# Mutating an antibody Fv against a Vibrionaceae DUF7683 protein

The target was a DUF7683 domain-containing protein from Vibrionaceae.

Target sequence: MFELEFFDKETEELLEERTLSALTNEDVYRIFGFHLEGNCADVDFEQLKQIESIVGGSFNREGRDVFICEVQG

Starting Fv, numbered sequentially along each chain: VH: QVQLVQSGAEVKKPGSSVKVSCKASGGKFRLYSSHWVRQAPGQGLEYLGYIKFFSLTSNYNEKFKGRVTITADKSTSTAYMELSSLRSEDTAVYYCARRDGRVGGDDSEYWGQGTMVTVSS VL: DVVMTQSPLSLPVTLGQPASISCRSSQSLVNSYGDTMLYWFQQRPGQSPRRLIYKVSNRDSGVPDRFSGSGSGTDFTLKISRVEAEDVGVYYCMQGVDDLLTFGQGTKLEIK

The predicted pose of the binder on its target:
């Protein structure tokens, strides 16, 4: 299972966590080109848009650093 | 100013357990895996194991499996190392380290100040 | 289990002269992403270990350029081009292929 982690760029505080129940390992490999293997990865603008298209909705990235993390299901 | 702050020194009796904490000063360090290393007086560095905060994936040096447990509290950016059935040869300084395990990350690595654990009767 | 073997274990050096420390691994240190997961640490007396070199040859920020790492396969070397008094301490190689780290035995560098 995967989560998005949003950190404030200035303060580095965790602002938001979003569980991505609809996102599969195959989706992650297609979007990022690798498997997370229990780790996190940076999410750029285009990658975030691809995630939005799969899970629905829209995520606020303004002033934030965005990461995807593999979490316990 | 990134800091890993470990809990204070401990004196323990043989057969007991010790739990050392390691807190990171910034929330972003949850992205880093937490590693534990010890050093007995006059000896080299000895690896104990790691945990990853989000997946809770952990693994241990085979020498310590069955005696060591490493846990993480994501909400406080704190990792813990517990060593049970203590013996005098477990007397050492215990270090935590945070290593960037991110794919494509910057390879950052930070070390705590060390925690002296003395096991004596 | 990956075994890391350092030589020499004791290295007396004259100030201003070069020093070289060898590290050999029992198996390849290349991970699934093609990175070679070999690291060098310095530990001064009474201090926490300090990383000098990551992934074979990359110096950490603040590490003097007289320190260099090289190697491939299972053979790696840390070189100090001109030893200074502040370089006294113990040097460790370390592998991190599958996140389970292994240190070499350490090399004690002393000024003779």
């Amino acid at each position: 299972m995967f989560e998005l982690e949003f950190f404030d760029k200035e303060t580095e505080e965790l602002l938001e966590e979003r569980t991505l129940s609809a996102l599969t390992n195959e989706d992650v490999y297609r979007i990022f080109g690798f498997h997370l293997e229990g780790n996190c990865a940076d999410v750029d603008f285009e990658q975030l848009k691809q995630i939005e298209s799969i899970v629905g909705g829209s995520f606020n990235r303004e002033g934030r650093d965005v990461f995807i993390c593999e979490v316990q299901g | 100013q990134v800091q890993l702050v470990q809990s204070g020194a401990e004196v323990k009796k043989p057969g007991s357990s010790v739990k050392v904490s390691c807190k990171a000063s910034g929330g972003k360090f949850r992205l880093y895996s937490s590693h534990w290393v010890r050093q007995a007086p006059g000896q080299g560095l000895e690896y104990l194991g790691y945990i990853k905060f989000f997946s809770l994936t952990s693994n241990y040096n085979e020498k310590f499996k069955g005696r060591v447990t490493i846990t993480a509290d994501k909400s406080t950016s704190t990792a813990y190392m517990e060593l049970s059935s203590l013996r005098s040869e477990d007397t050492a300084v215990y270090y935590c380290a945070r290593r960037d395990g991110r794919v494509g990350g910057d390879d950052s690595e930070y070390w705590g100040q060390g925690t002296m654990v003395t096991v004596s009767s | 289990d990956v075994v890391m073997t350092q030589s020499p274990l004791s290295l007396p050096v004259t100030l201003g002269q070069p020093a070289s420390i060898s590290c050999r691994s029992s198996q390849s240190l290349v991970n699934s992403y093609g990175d070679t997961m070999l690291y060098w640490f310095q530990q001064r007396p009474g201090q926490s270990p300090r990383r000098l070199i990551y992934k074979v040859s990359n110096r950490d920020s603040g590490v003097p350029d007289r320190f260099s790492g090289s190697g491939s396969g299972t053979d790696f070397t840390l070189k100090i081009s001109r030893v200074e008094a502040e370089d006294v301490g113990v040097y460790y190689c370390m592998q991190g292929v599958d996140d389970l780290l292994t240190f070499g035995q350490g090399t004690k560098l002393e000024i003779k």

Every structure and binding outcome here came from computation, not experiment.

## Candidate 1

VH F54->V with VH V103->L left computed binding about level with the starting design, which remained the current lead. Valine kept target C69 and V71 but no longer reached E5 or C40, while leucine added target L36 and N39. The loss and gain may have cancelled.

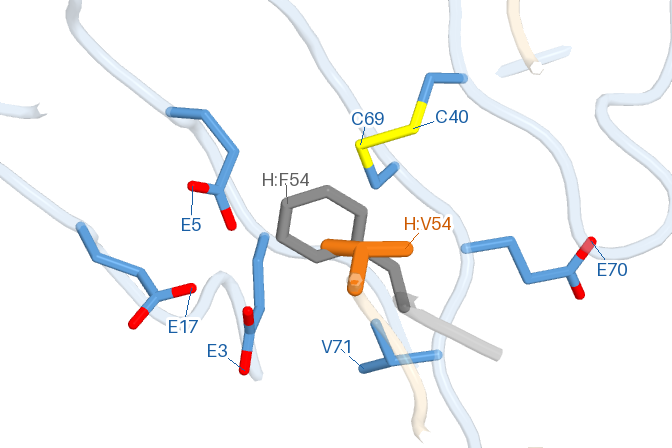
VH F54->V near target C69 and V71, with the old side chain gray, the new one orange and target residues blue. These views use one predicted model apiece and draw its polar contacts as dashes; the discussion ignores those that don't recur across predictions.

## Candidate 2

VH K28->R raised predicted affinity and became the current lead. Arginine kept lysine's salt bridge to target D65 and its packing against F7, E12 and F67, and now also lay against D65. Its broad, flat guanidinium probably suited this mix of aromatic and acidic residues.

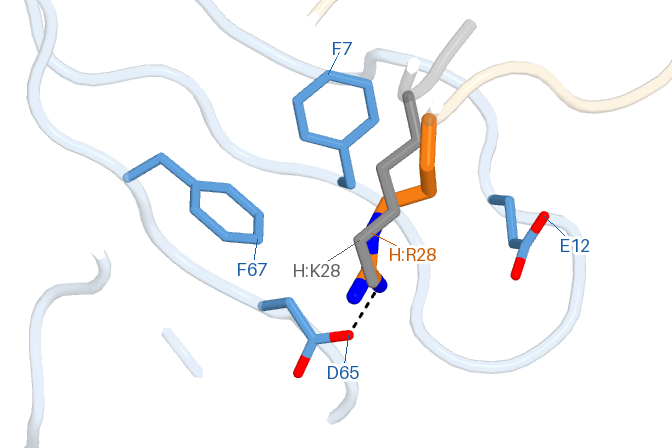
VH K28->R among target F7, E12, D65 and F67.

## Candidate 3

With VH R28->V and VH G101->N, computed binding went down sharply. Valine retained only target F7, giving up E12, F67 and the D65 salt bridge. Asparagine found no stable partner where glycine had grazed target N39 and C40. Either mutation could have contributed.

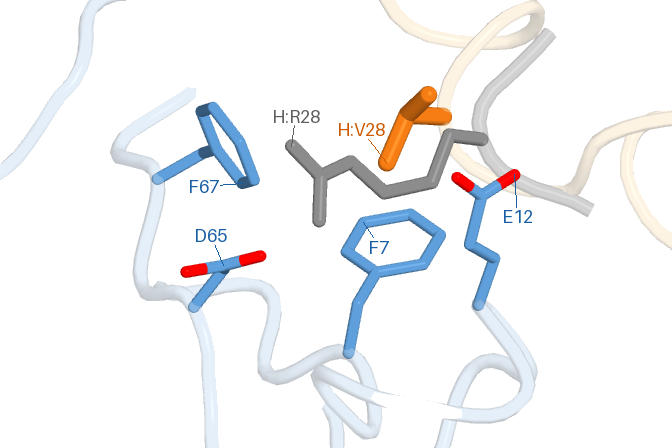
VH R28->V with target F7, E12, D65 and F67.

## Candidate 4

VH S55->Y scored below the current lead. Tyrosine rested against target G38, E70, V71 and Q72, a surface serine had hardly reached, but VH V103 lost its backbone hydrogen bond to target C40. The bulky ring may have shifted how the Fv sat.

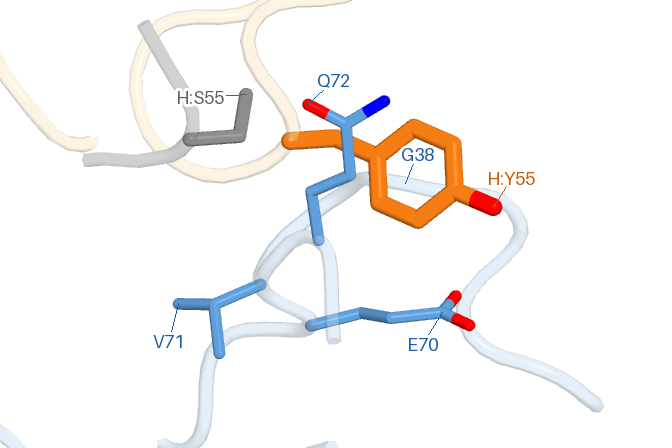
VH S55->Y beside target G38, E70, V71 and Q72.

## Candidate 5

VH R30->K with VH F54->W gave much higher predicted affinity, and both were carried forward. Where arginine had only brushed the target, lysine formed salt bridges with its E3, E5 and E17.

Phenylalanine had contacted target E5, F7 and C69. Tryptophan covered G38, N39, C40 and C69 and hydrogen-bonded to the backbone of G38 and E70. An indole offers a larger face and an NH donor, which plausibly suited this exposed main chain. VH G101 also gained a backbone bond to target C40. This candidate alone could not divide the credit.

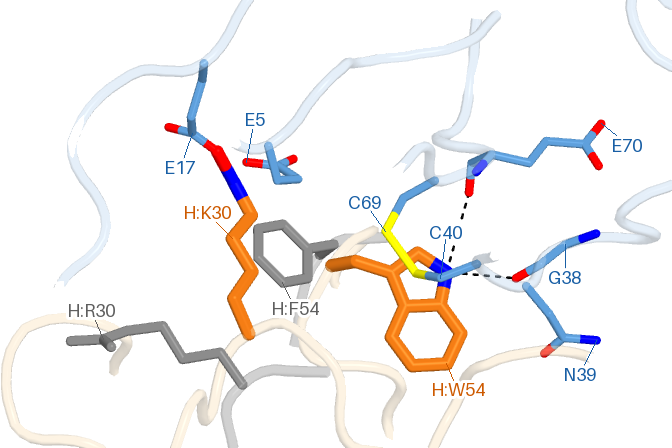
VH F54->W and VH R30->K with target E5, E17, G38, C69 and E70.

## Candidate 6

The pair VH W54->M and VH S55->N was far inferior by the score. Methionine kept only target C40 and lost both hydrogen bonds, while asparagine touched target V71 just as serine had. That pointed to the missing indole, although VH K30 also lost contacts.

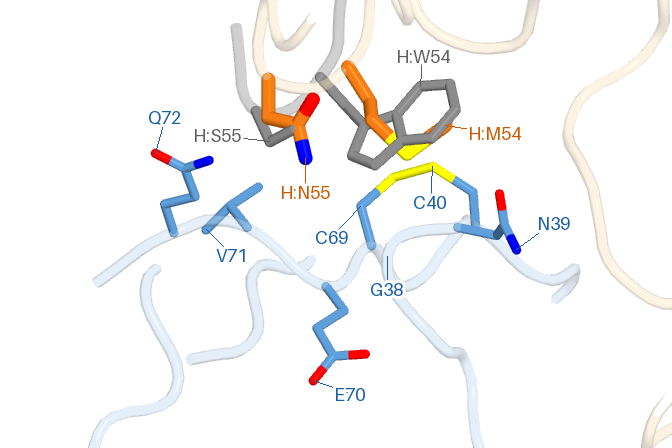
VH W54->M and VH S55->N near target G38, C40, E70 and V71.

## Candidate 7

VH K30->S left predicted affinity essentially unchanged, so the current lead kept lysine. Salt bridges to target E3, E5 and E17 gave way to a hydrogen bond with E5. The bridges may have been worth little after the cost of shedding water, or new contacts from VH T57 and VL Y33 compensated.

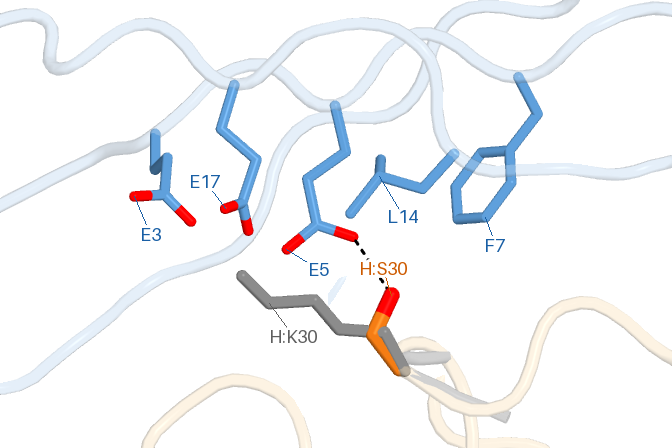
VH K30->S facing target E3, E5 and E17.

## Candidate 8

Computed binding went down with VH W54->F and VL S32->K. Phenylalanine kept target C40 and C69 and reached E5 and L14, but the bonds to G38 and E70 disappeared. The new lysine turned a hydrogen bond with target E37 into a salt bridge, which did not rescue the pair.

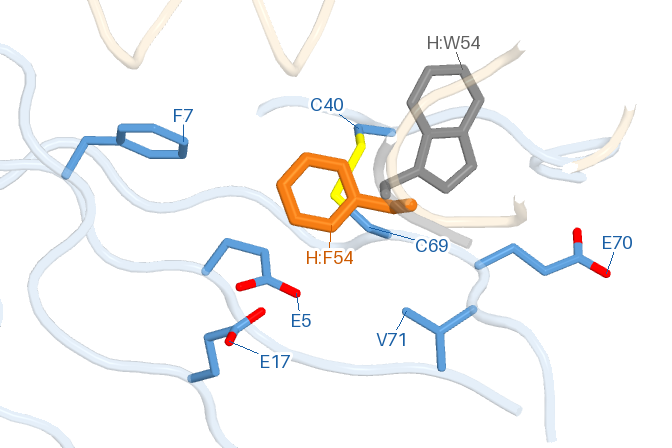
VH W54->F with target E5, C40, C69 and E70.

## Candidate 9

VH R28->Y with VH W54->V scored far below the current lead. Tyrosine preserved the packing but replaced salt bridges to target E12 and D65 with a hydrogen bond to D65. Valine held target C40 and C69 without tryptophan's hydrogen bonds. Both sites were probably weakened.

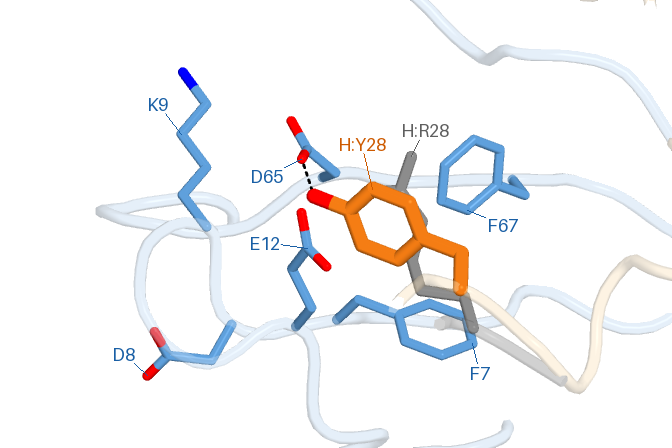
VH R28->Y among target F7, E12, D65 and F67.

## Candidate 10

For VH R28->M with VL S32->K, predicted affinity was lower. Methionine still lay against target F7 and F67 but had no charge to pair with E12 or D65. VL K32 again bridged to target E37, apparently too little to replace arginine's interactions.

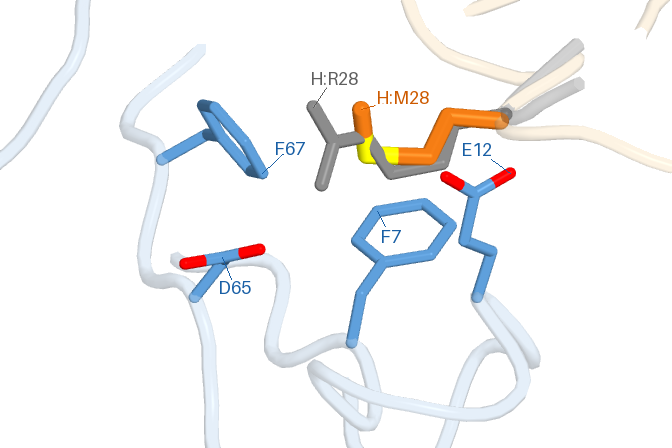
VH R28->M beside target F7, E12, D65 and F67.

## Candidate 11

VH R28->N and VH S55->I sent computed binding steeply down. The short, neutral asparagine kept only target F7. Isoleucine added target Q72 to the existing V71 contact, but VH W54 lost its bond to target G38. Once more, the result fitted a need for reach and charge at VH 28.

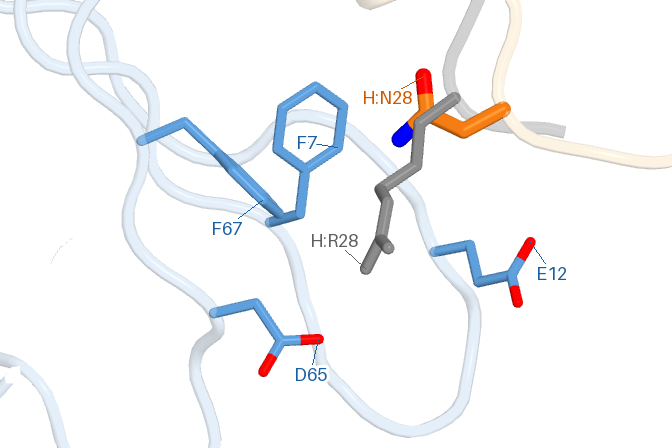
VH R28->N near target F7, E12, D65 and F67.

## Candidate 12

VH F53->H with VH V103->I was superior by the score and became the current lead. Isoleucine kept valine's contact with target F34 and its backbone bond to C40, and extended to L36 and N39. Neither residue at VH 53 engaged the target steadily, so contacts could not explain any effect there. Fuller packing was a plausible cause, but it was not isolated, and leucine had made the same contacts in candidate 1 without a net gain.

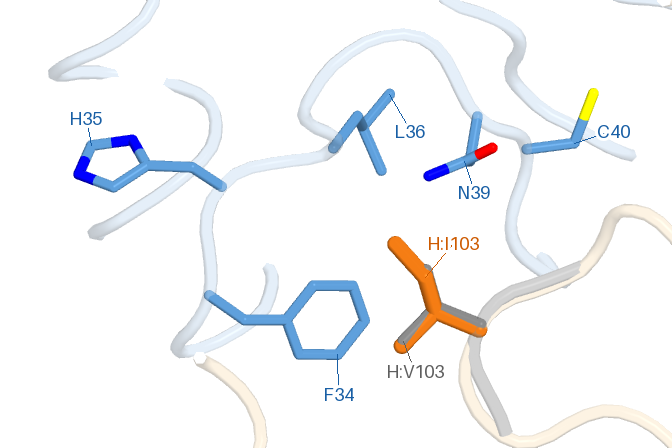
VH V103->I with target F34, L36, N39 and C40.

## Candidate 13

With VH W54->F and VH I103->L, predicted affinity was much lower. Leucine reproduced isoleucine's contacts. Phenylalanine kept target C40 and C69 but traded G38, N39 and the backbone hydrogen bonds for E3, E5 and V71, while VH K30 lost some acidic contacts. Removing tryptophan seemed the likelier cause.

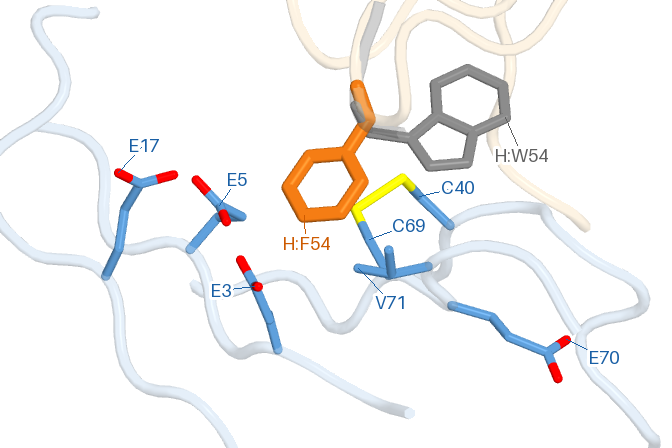
VH W54->F near target E3, E5, C40, C69 and V71.

## Candidate 14

VH R102->Q with VL S32->G scored below the current lead. Glutamine stayed against target F67 but lost C40 and the salt bridge to D42. Glycine lacked the hydroxyl to bond with target E37. Each mutation removed a polar interaction, and their costs could not be separated.

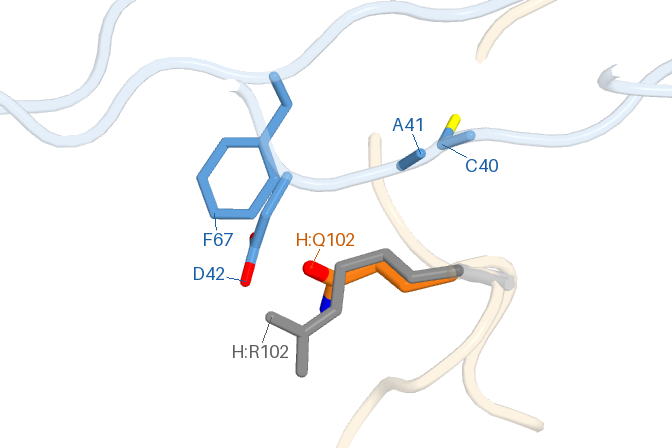
VH R102->Q beside target C40, D42 and F67.

## Candidate 15

Combining VH K30->H with VH G101->M lowered computed binding. Histidine replaced lysine's salt bridges with hydrogen bonds to target E5 and E17, and methionine lost glycine's backbone bond to target C40. Since serine had been tolerated at VH 30, suspicion fell more on VH 101.

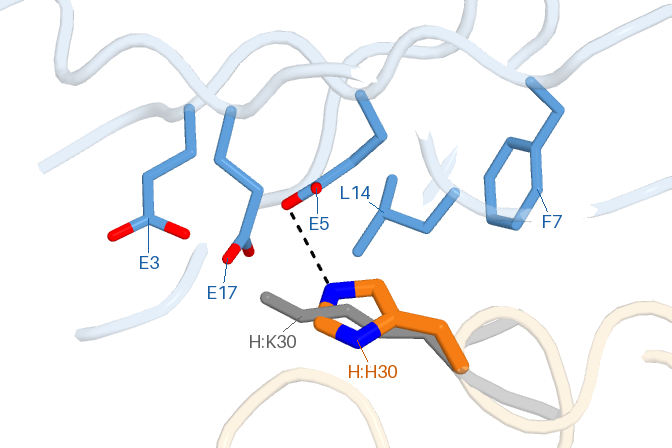
VH K30->H facing target E3, E5 and E17.

## Candidate 16

VH G27->D with VH G101->P was inferior by the score. Aspartate made no lasting contact where glycine had skimmed target E12, a like charge. Proline, with a constrained backbone and no amide hydrogen, lost the bond to target C40, which may explain the drop.

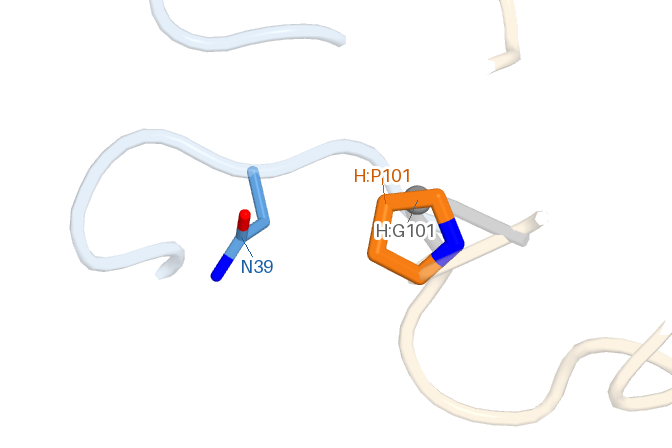
VH G101->P near target N39.

## Candidate 17

VH G101->I alone gave lower predicted affinity. The backbone bond to target C40 vanished and VH I103 lost target N39, as with methionine and proline. The loop probably needed glycine's small size or flexibility to approach the target strand.

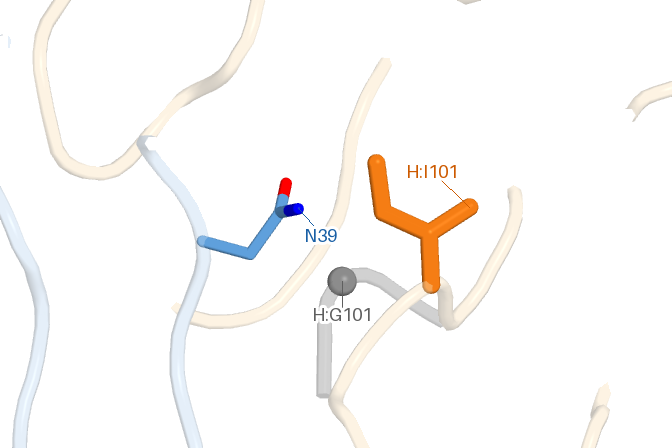
VH G101->I beside target N39.

## The best design and what the predictions favored

Candidate 12 was best overall and scored far above the start, with a confidently predicted interface. It carried K28->R, R30->K, F53->H, F54->W and V103->I, all in VH.

Final sequence: VH: QVQLVQSGAEVKKPGSSVKVSCKASGGRFKLYSSHWVRQAPGQGLEYLGYIKHWSLTSNYNEKFKGRVTITADKSTSTAYMELSSLRSEDTAVYYCARRDGRIGGDDSEYWGQGTMVTVSS VL: DVVMTQSPLSLPVTLGQPASISCRSSQSLVNSYGDTMLYWFQQRPGQSPRRLIYKVSNRDSGVPDRFSGSGSGTDFTLKISRVEAEDVGVYYCMQGVDDLLTFGQGTKLEIK

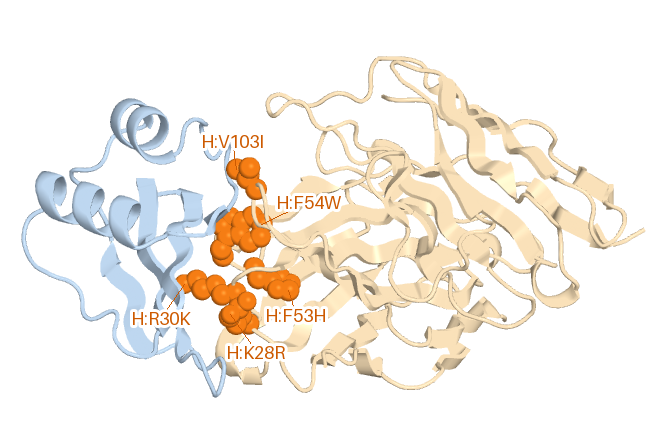
The final complex, with the target pale blue, the Fv pale orange and side chains that differ from the start as orange spheres.

The predictions favored arginine at VH 28, lying across target F7 and F67 and pairing with D65, and tryptophan at VH 54, combining packing with bonds to the target backbone. In CDR-H3 they favored glycine at VH 101, arginine at VH 102 opposite target D42, and a branched hydrophobic residue such as isoleucine at VH 103. VH L31, VH K52 and VL Y33 also supported the interface but were never varied.

VH 30 accepted serine about as well as lysine, so its salt bridges appeared dispensable. The predictions disfavored tyrosine at VH 55 and every replacement tried for VH R28, W54 or G101, although most of those came paired with another mutation. Added contacts tended not to pay when hydrogen bonds to the backbone of target G38, C40 or E70 were lost.